Editing an antibody Fv against UPF0342 protein ABC1519

The target was UPF0342 protein ABC1519 from Shouchella clausii. The site was a largely helical surface where charged and polar side chains lay among hydrophobic patches.

Target sequence: MSNAYDKAHELKEALAETQEFKSLYDLHRQIDADDIAKKMLENFRKLQLDLQQKQMQGVQISEEEAQQAQQQFELVSQHELISKLMDAEQRLSVIITDLNKIITEPLERIYGEPPQEQ

Starting antibody Fv: VH: QVQLQQSGPRLVRPSQTLSLTCAISGDSKTFLAATQSWIRQSPSRGLEWLGRTYYGFLWRNDYAVSVKSRITVNPDTSRNQFTLQLNSVTPEDTALYYCARIELYVEDGELRQKHYWGQGTLVTVSS VL: QSALTQPASVSGSPGQSITISCTGTSSDIGSSDEVNWYQQHPDKAPKVLLYEVSKRPSGVSSRFSGSKSGNTASLTISGLQAEDQADYHCSSKTSNGKYVFGGGTKLTVL

Predicted complex (target, then binder):
């Protein structure tokens, strides 16, 4: 029987073949070919990363920062390719969450279900 | 089976903030695999989507243009609930308010959906 | 005004099939992969019948089916029953990620 790491590499290959991964990959390729969309997405990604870092550090996001983030989200979501990318991201995140639950199931039998992630 | 239970005031004065809470109970799933929404209904306007909060590698909020300057929808994962705040209300905000949740799950290699709605809260905005 | 147009009312006799239309623009319906249909009985919350145009959640009768052609989505109810008397709403996720609803259709079972 192969070890857990061999099986993890098989899972990686299977994940890359999902329709959700392929859709996300293809949308990124289309956006990279469009200079305007690429810059819009890059700017939005910088904002997302900054907010994520503050959340991990426990730093409270100011009302001004939350409003700026919402304005950027509204701007990028008006672009059809970026709107579709956001949908694909949500769909893929569900799959990743489901796979993570499968991987951690043995721990749930010992310790109970882990706390819900933000 | 998941249930959505709404709470909040039924009468709000003009210019105040309307705050509603939607509690998720039952064999609920993670917030990461779901979209939480607020919808309202009135005789003159029908069903009107107000906004949602959802996760796609980061938390996101998406609001209807008509209310975007006044609305906040927040998840509260520690209490398994989500909230609506609508600032500066007027009588035109009088409506039956619903919370809703769309859960995504994998079945036979495909993403599928389960939809849940709260029972509704009739909110009247008047002096 | 609702962004999506539905007939205000339709009627049918038990056992018949009826179709309710939901029409919008290309950005509201034509390009949308997320057109949903909801049934609402008096004094009750809406209940989903179809999502993503034609997919039925578990527990929804196969008498309910959906389709989309161009800028019009359709809900078809076959084998009409007295319990089908209700309001029916369509919704769609538009090309900019916002959701819109139709004005609703009152179905009367004669």

All structures were computed rather than measured, so every binding effect is a prediction. Numbering is sequential along each chain and follows no antibody scheme. Binder residues are marked heavy or light, and unmarked residues are the target's.

At the start, CDR-H2 lay against Phe73 and the stretch from Met86 to Ser93, while CDR-H3 covered Val94 and Ile95. The light chain made salt bridges to Asp87 and Arg91. Each step edited the incumbent, meaning the best design so far, and edits were carried forward only if they improved on it.

Step 1 changed light serine 95 to methionine and light asparagine 96 to threonine, in CDR-L3. The serine had grazed Glu80, and the asparagine Ser77, Gln78 and Ser83. Compared with the starting design, the pair was predicted to preserve affinity and was not kept. Methionine settled against Glu80 and threonine against Gln78, but closer contact with these polar residues apparently added little.

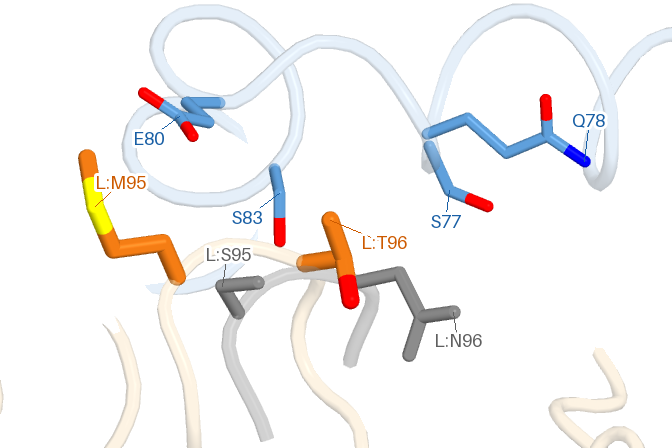
Light serine 95 to methionine and asparagine 96 to threonine near Gln78 and Glu80, with old side chains gray, new ones orange and target residues blue. Only one of the repeated predictions is pictured each time, with dashes for its possible hydrogen bonds; only those that persist from model to model count as bonds in the text.

Step 2 changed heavy phenylalanine 31 to leucine, at a CDR-H1 position without lasting target contact. With this edit, the binder was expected to bind just as before, and the incumbent stayed. Leucine did not engage the target either, which probably explained the indifference.

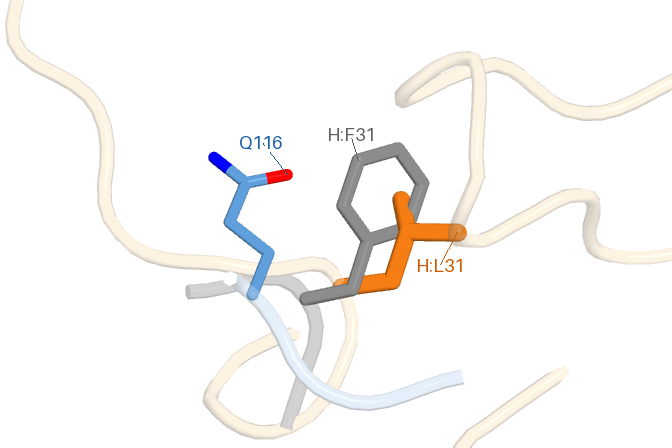
Heavy phenylalanine 31 to leucine, shown with Gln116.

Step 3 changed heavy leucine 58 to glycine in CDR-H2, removing a side chain that had rested on Gln48. According to the prediction, this made the binder better at holding the target, and the variant became the incumbent. Glycine only brushed Gln48, while light Lys98 gained a salt bridge to Glu74. A bulky hydrophobic group may have suited this polar spot poorly, or its removal may have let the loop resettle.

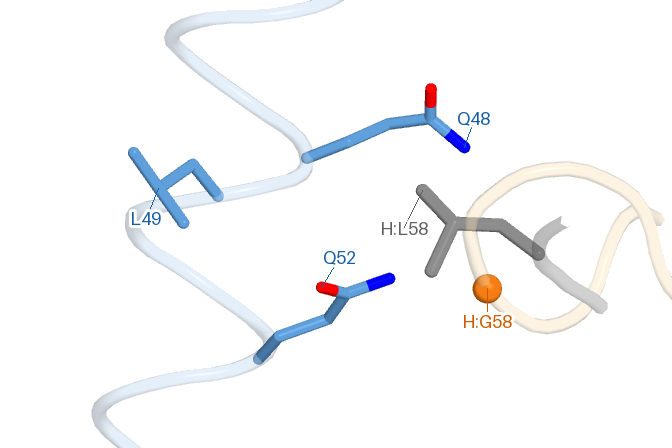
Heavy leucine 58 to glycine, shown with Gln48, Leu49 and Gln52.

Step 4 changed heavy threonine 35 to isoleucine in CDR-H1 and heavy leucine 111 to isoleucine in CDR-H3. The threonine had lightly touched Gln90, and the leucine had lain against Arg91 and Val94. In this binder, the pair reduced predicted binding and was dropped. Heavy Ile35 pressed on Gln90, and heavy Ile111 added Glu20 and Ile95. Losing a hydroxyl beside the Gln90 amide may have outweighed the extra packing, though neither edit was tested alone.

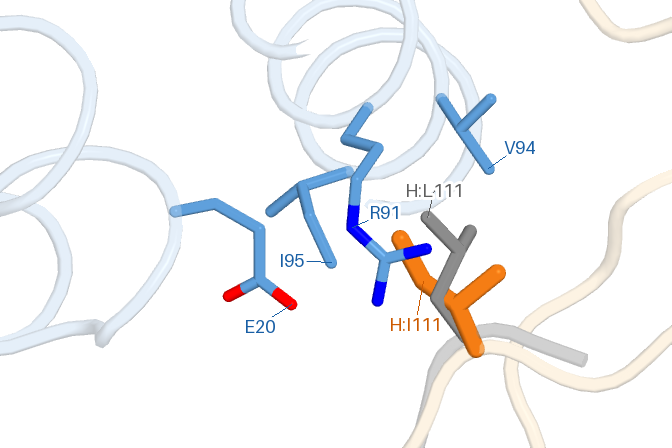
Heavy leucine 111 to isoleucine, shown with Glu20, Arg91, Val94 and Ile95.

Step 5 changed light lysine 93 to glutamine in CDR-L3, where the lysine had formed a salt bridge with Asp87. The variant was predicted to bind less strongly and was set aside. Glutamine made a hydrogen bond to Asp87, and the binder shifted on the target. A neutral amide seemed a poor substitute for the charge here, even though heavy Arg52 now paired with Asp87.

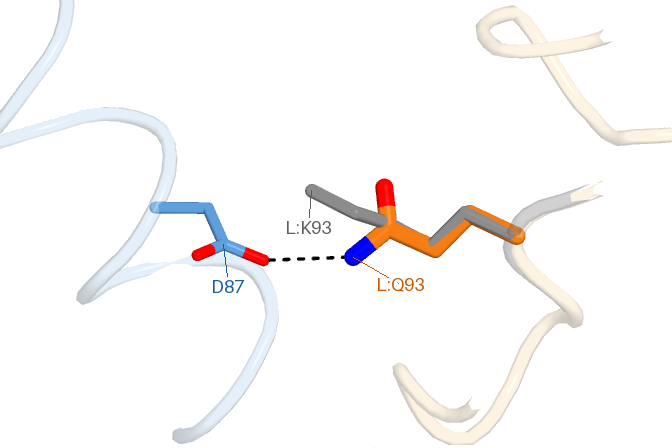
Light lysine 93 to glutamine beside Asp87, with the old binder laid onto the new pose.

Step 6 changed heavy leucine 111 to isoleucine and light asparagine 96 to glycine. The leucine had contacted Arg91 and Val94, and the asparagine Gln78. Compared with the incumbent, the pair was predicted to reduce affinity and was discarded. Isoleucine traded Val94 for Glu20 and Ile95, while glycine only skimmed Ser77, Gln78 and Ser83. Lost packing or a looser CDR-L3 could have been responsible.

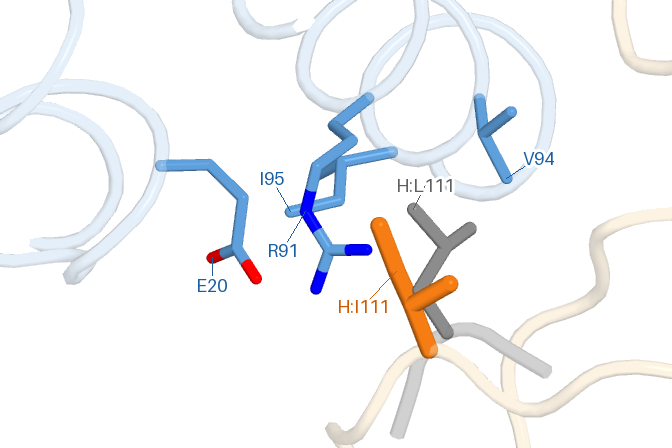
Heavy leucine 111 to isoleucine among Glu20, Arg91, Val94 and Ile95.

Step 7 changed heavy threonine 30 to aspartate in CDR-H1, where the threonine had leaned on Glu117 in the target's tail. With this edit, the binder was expected to bind much as before, so the incumbent stood. Aspartate made only glancing contact with Lys101 and Gln116, suggesting that the earlier tail contact was worth little.

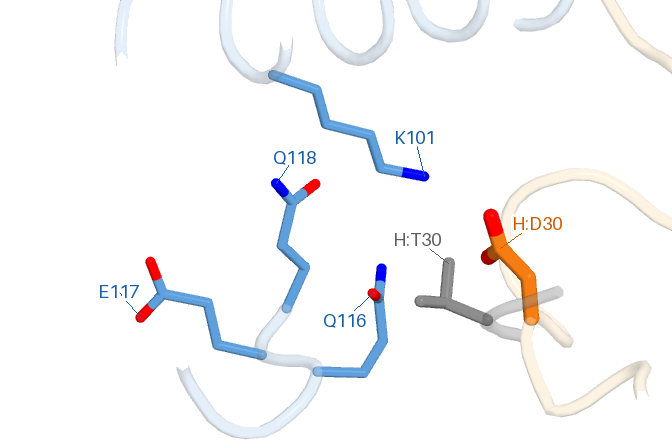
Heavy threonine 30 to aspartate, shown with Lys101, Gln116 and Glu117.

Step 8 changed heavy leucine 104 to phenylalanine and heavy leucine 111 to isoleucine, both in CDR-H3. The first leucine had touched Gln90 and Val94, the second Arg91 and Val94. According to the prediction, the pair made the binder far better at holding the target, and both edits entered the incumbent. Phenylalanine lay on Val94, and isoleucine spanned Glu20, Arg91, Val94 and Ile95. Together they probably covered this hydrophobic patch more fully. The isoleucine had already appeared in two losing pairs, which pointed toward the phenylalanine without isolating it.

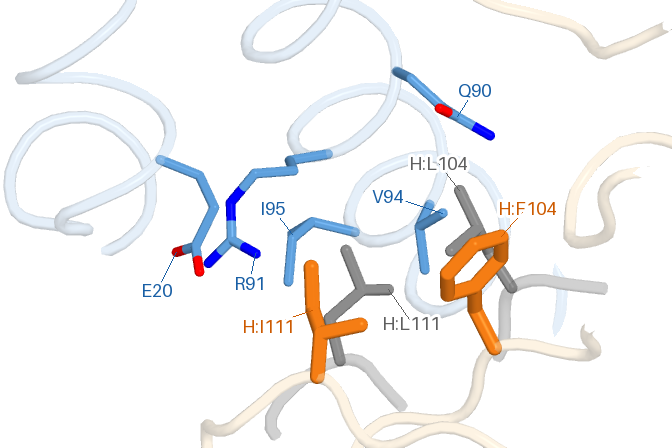
Heavy leucine 104 to phenylalanine and leucine 111 to isoleucine, shown with Glu20, Gln90, Arg91, Val94 and Ile95.

Step 9 changed heavy lysine 29 to arginine and heavy alanine 33 to lysine, in CDR-H1. The old residues had just reached Gln116 and Thr97, respectively. In this binder, the pair did not appreciably alter predicted binding and was not kept. The arginine's backbone hydrogen-bonded to Gln116, and the new lysine lay along Val94 and Thr97 and formed a salt bridge with Asp98. The cost of desolvating and ordering a lysine may have cancelled that gain.

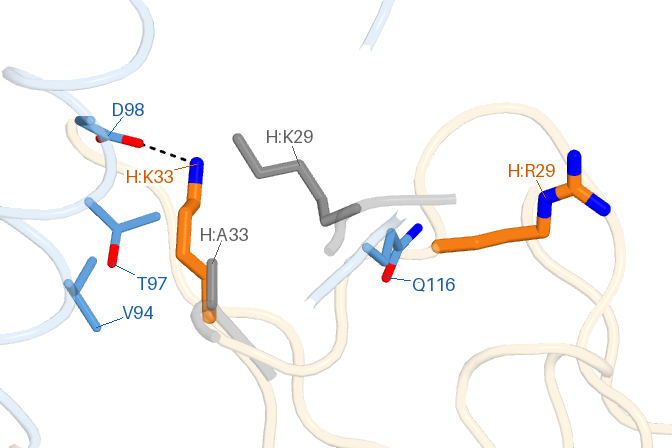
Heavy lysine 29 to arginine and alanine 33 to lysine, shown with Val94, Thr97, Asp98 and Gln116.

Step 10 changed heavy valine 106 to isoleucine and heavy isoleucine 111 back to leucine, in CDR-H3. The former had contacted Asp98, and the latter Glu20, Arg91, Val94 and Ile95. The variant was predicted to bind about as strongly, leaving the incumbent in place. Heavy Leu111 kept only Arg91, but heavy Ile106 took over Ile95, perhaps in compensation. The gain of step 8 thus did not seem to require isoleucine at heavy 111.

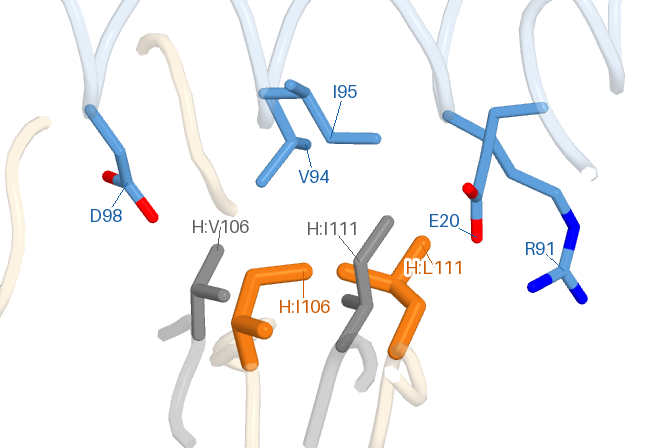
Heavy valine 106 to isoleucine and isoleucine 111 to leucine, shown with Arg91, Val94, Ile95 and Asp98.

Step 11 changed heavy leucine 32 to proline in CDR-H1 and heavy tyrosine 55 to glutamine in CDR-H2. The leucine had brushed Ser93, Thr97 and Glu117, and the tyrosine Gln90 and Ser93. Compared with the incumbent, the pair was predicted to reduce affinity and was dropped. Proline held no stable contact, and glutamine grazed Ser93 and the tail. Such faint contacts did not explain the loss, although proline may have strained its loop.

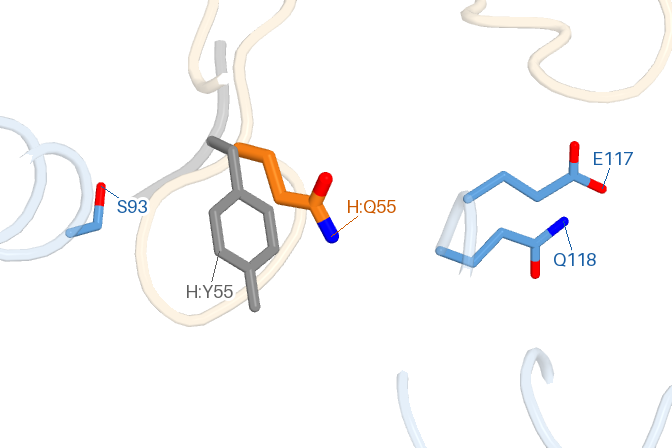
Heavy tyrosine 55 to glutamine, shown with Ser93, Glu117 and Gln118.

Step 12 changed heavy tyrosine 54 to tryptophan and heavy asparagine 61 to histidine, in CDR-H2. The tyrosine had rested on Gln90, and the asparagine's backbone had hydrogen-bonded to Gln70. With these edits, the binder was expected to bind far less avidly, and the incumbent stayed. Tryptophan still met Gln90, while histidine lay against Phe73 without the Gln70 bond. Heavy Phe57 lost Leu92 and Ser93, and heavy Arg60 lost Phe73, so the larger rings probably unseated their neighbours.

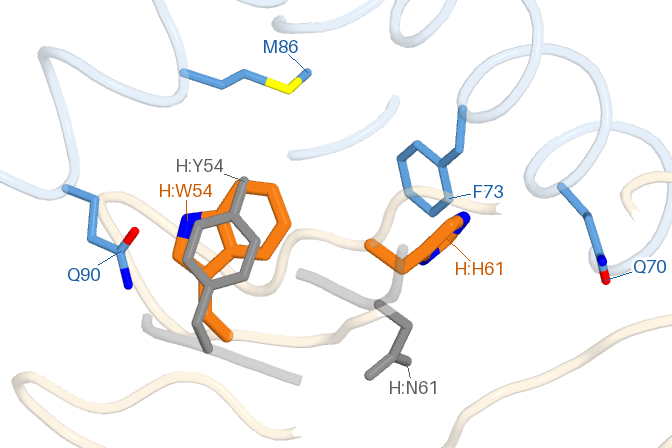
Heavy tyrosine 54 to tryptophan and asparagine 61 to histidine, shown with Gln70, Phe73, Met86 and Gln90.

Step 13 changed heavy lysine 29 to arginine and heavy glycine 58 to asparagine. The lysine had skimmed Gln116, and the glycine by now had no persistent contact. According to the prediction, the pair made the binder slightly better at holding the target, and it became the incumbent. Arginine formed a salt bridge with Asp98, and asparagine hydrogen-bonded to Gln48. Either polar match could have supplied the small gain.

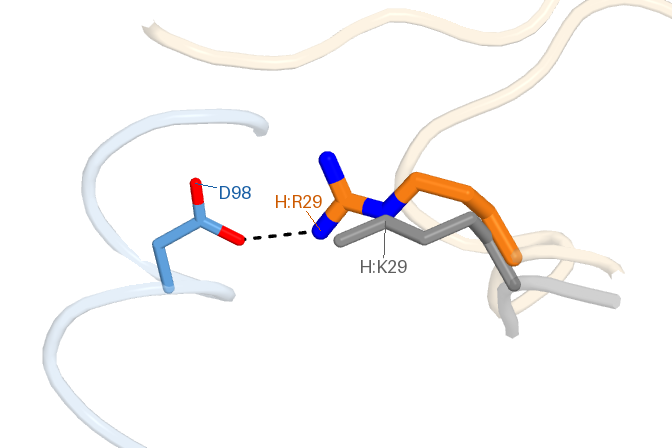
Heavy lysine 29 to arginine, shown with Asp98.

Step 14 changed heavy threonine 30 to serine and heavy leucine 32 to aspartate. Both had touched Thr97, the threonine only faintly. In this binder, the pair left predicted binding about the same and was not adopted. Serine met Gln118 with a hydrogen bond between backbones, while aspartate scarcely reached Thr97. New bonds to the tail may have offset losses elsewhere, including the salt bridge from heavy Lys68 to Glu74.

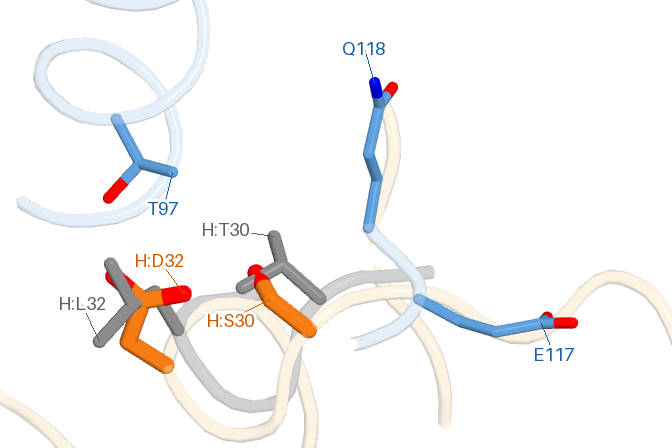
Heavy threonine 30 to serine and leucine 32 to aspartate, shown with Thr97, Glu117 and Gln118.

Step 15 changed heavy arginine 60 to tyrosine in CDR-H2. The arginine had lain against Phe73 and Met86, hydrogen-bonded to the Met86 backbone and formed a salt bridge with Glu89, but sat near the like charge of Arg45. The variant was predicted to bind about as strongly, and the incumbent stood. Tyrosine contacted Phe44 and Phe73 and hydrogen-bonded to Arg45 and Gln48. These contacts and the relief of repulsion plausibly balanced the lost salt bridge.

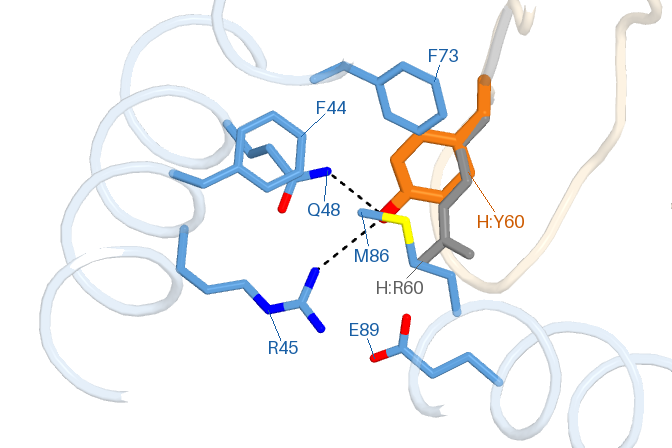
Heavy arginine 60 to tyrosine, shown with Phe44, Arg45, Gln48, Phe73, Met86 and Glu89.

Step 16 changed heavy arginine 29 to tyrosine and, in CDR-H2, heavy phenylalanine 57 to tryptophan. The arginine had paired with Asp98, and the phenylalanine had nestled among Glu89, Leu92, Ser93 and Ile96. Compared with the incumbent, the pair was predicted to reduce affinity greatly and was discarded. Tyrosine turned to Lys101 and Gln116, while tryptophan reached Leu24 but gave up Ser93 and Ile96. The missing salt bridge and an oversized ring may both have contributed.

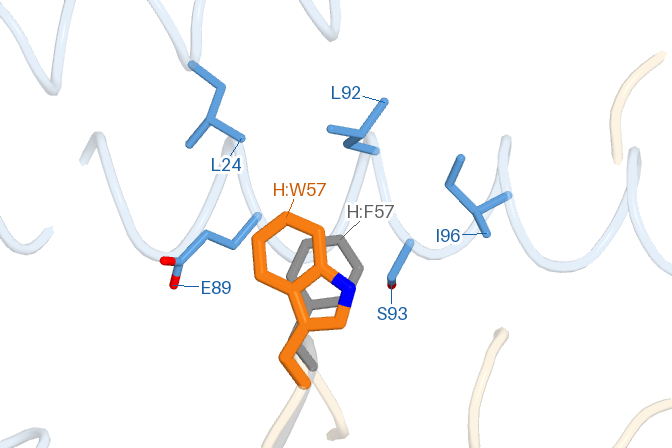
Heavy phenylalanine 57 to tryptophan, shown with Leu24, Glu89, Leu92, Ser93 and Ile96.

Step 17 changed heavy arginine 29 to leucine and heavy leucine 32 to aspartate, replacing the partners of Asp98 and Thr97. With these edits, the binder was expected to bind less avidly, and neither was kept. The new leucine found no regular contact, and aspartate sat against the like-charged Glu117. Since the same aspartate had been tolerated in step 14, losing the arginine seemed the likelier cause, though repulsion may have added to it.

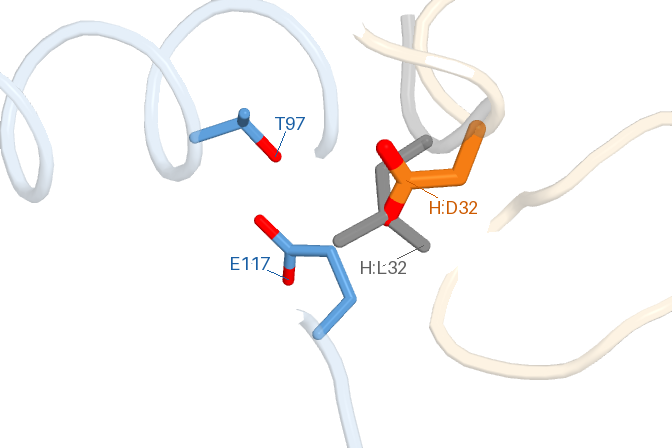
Heavy leucine 32 to aspartate, shown with Thr97 and Glu117.

Step 18 changed heavy asparagine 58 to serine and light asparagine 96 to histidine. The former had hydrogen-bonded to Gln48, and the latter had rested on Gln78. According to the prediction, the pair made the binder no better or worse at holding the target, and the incumbent remained. Serine kept the Gln48 bond, while histidine touched Gln78 and Glu80 and hydrogen-bonded to the Gln78 backbone. Both positions seemed to accept other polar side chains.

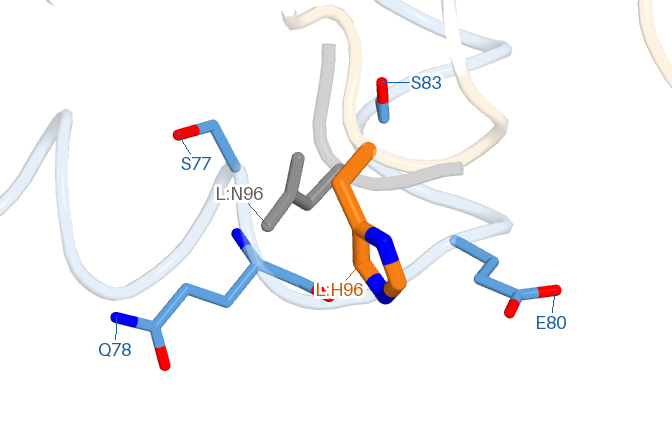
Light asparagine 96 to histidine, shown with Ser77, Gln78, Glu80 and Ser83.

The best design overall came from step 13 and was predicted to bind far better than the start, with a confidently modelled interface. Its net edits, all in the heavy chain, were lysine 29 to arginine, leucine 58 to asparagine (by way of glycine), leucine 104 to phenylalanine and leucine 111 to isoleucine.

Final design: VH: QVQLQQSGPRLVRPSQTLSLTCAISGDSRTFLAATQSWIRQSPSRGLEWLGRTYYGFNWRNDYAVSVKSRITVNPDTSRNQFTLQLNSVTPEDTALYYCARIEFYVEDGEIRQKHYWGQGTLVTVSS VL: QSALTQPASVSGSPGQSITISCTGTSSDIGSSDEVNWYQQHPDKAPKVLLYEVSKRPSGVSSRFSGSKSGNTASLTISGLQAEDQADYHCSSKTSNGKYVFGGGTKLTVL

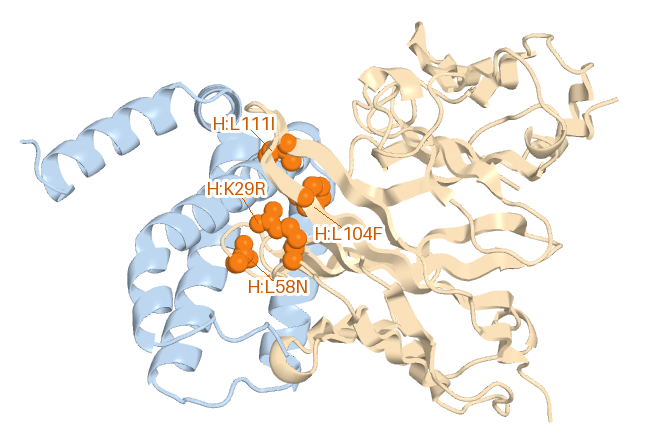
The final complex, with the target pale blue, the binder pale orange and side chains that differ from the start as orange spheres.

The predictions favored hydrophobic cover along the target helix from Glu89 to Ile96. That meant phenylalanine at heavy 104 over Gln90 and Val94, isoleucine or leucine at heavy 111 beside Arg91, and the original heavy Tyr54 and Phe57. Around this core they favored complementary charges, with light Lys93 facing Asp87 and probably heavy Arg29 facing Asp98. Light Glu52 also paired with Arg91 but was never varied. Heavy 58 suited glycine or a small polar partner for Gln48, and heavy 60 accepted arginine or tyrosine.

The predictions argued against neutralizing light 93. On the evidence of paired edits only, they also disfavored larger rings at heavy 54, 57 and 61, uncharged residues at heavy 29, isoleucine at heavy 35, glycine at light 96, and proline at heavy 32 with glutamine at heavy 55. Extra contacts with the target's tail, or around Gln78 and Glu80, brought no clear predicted gain.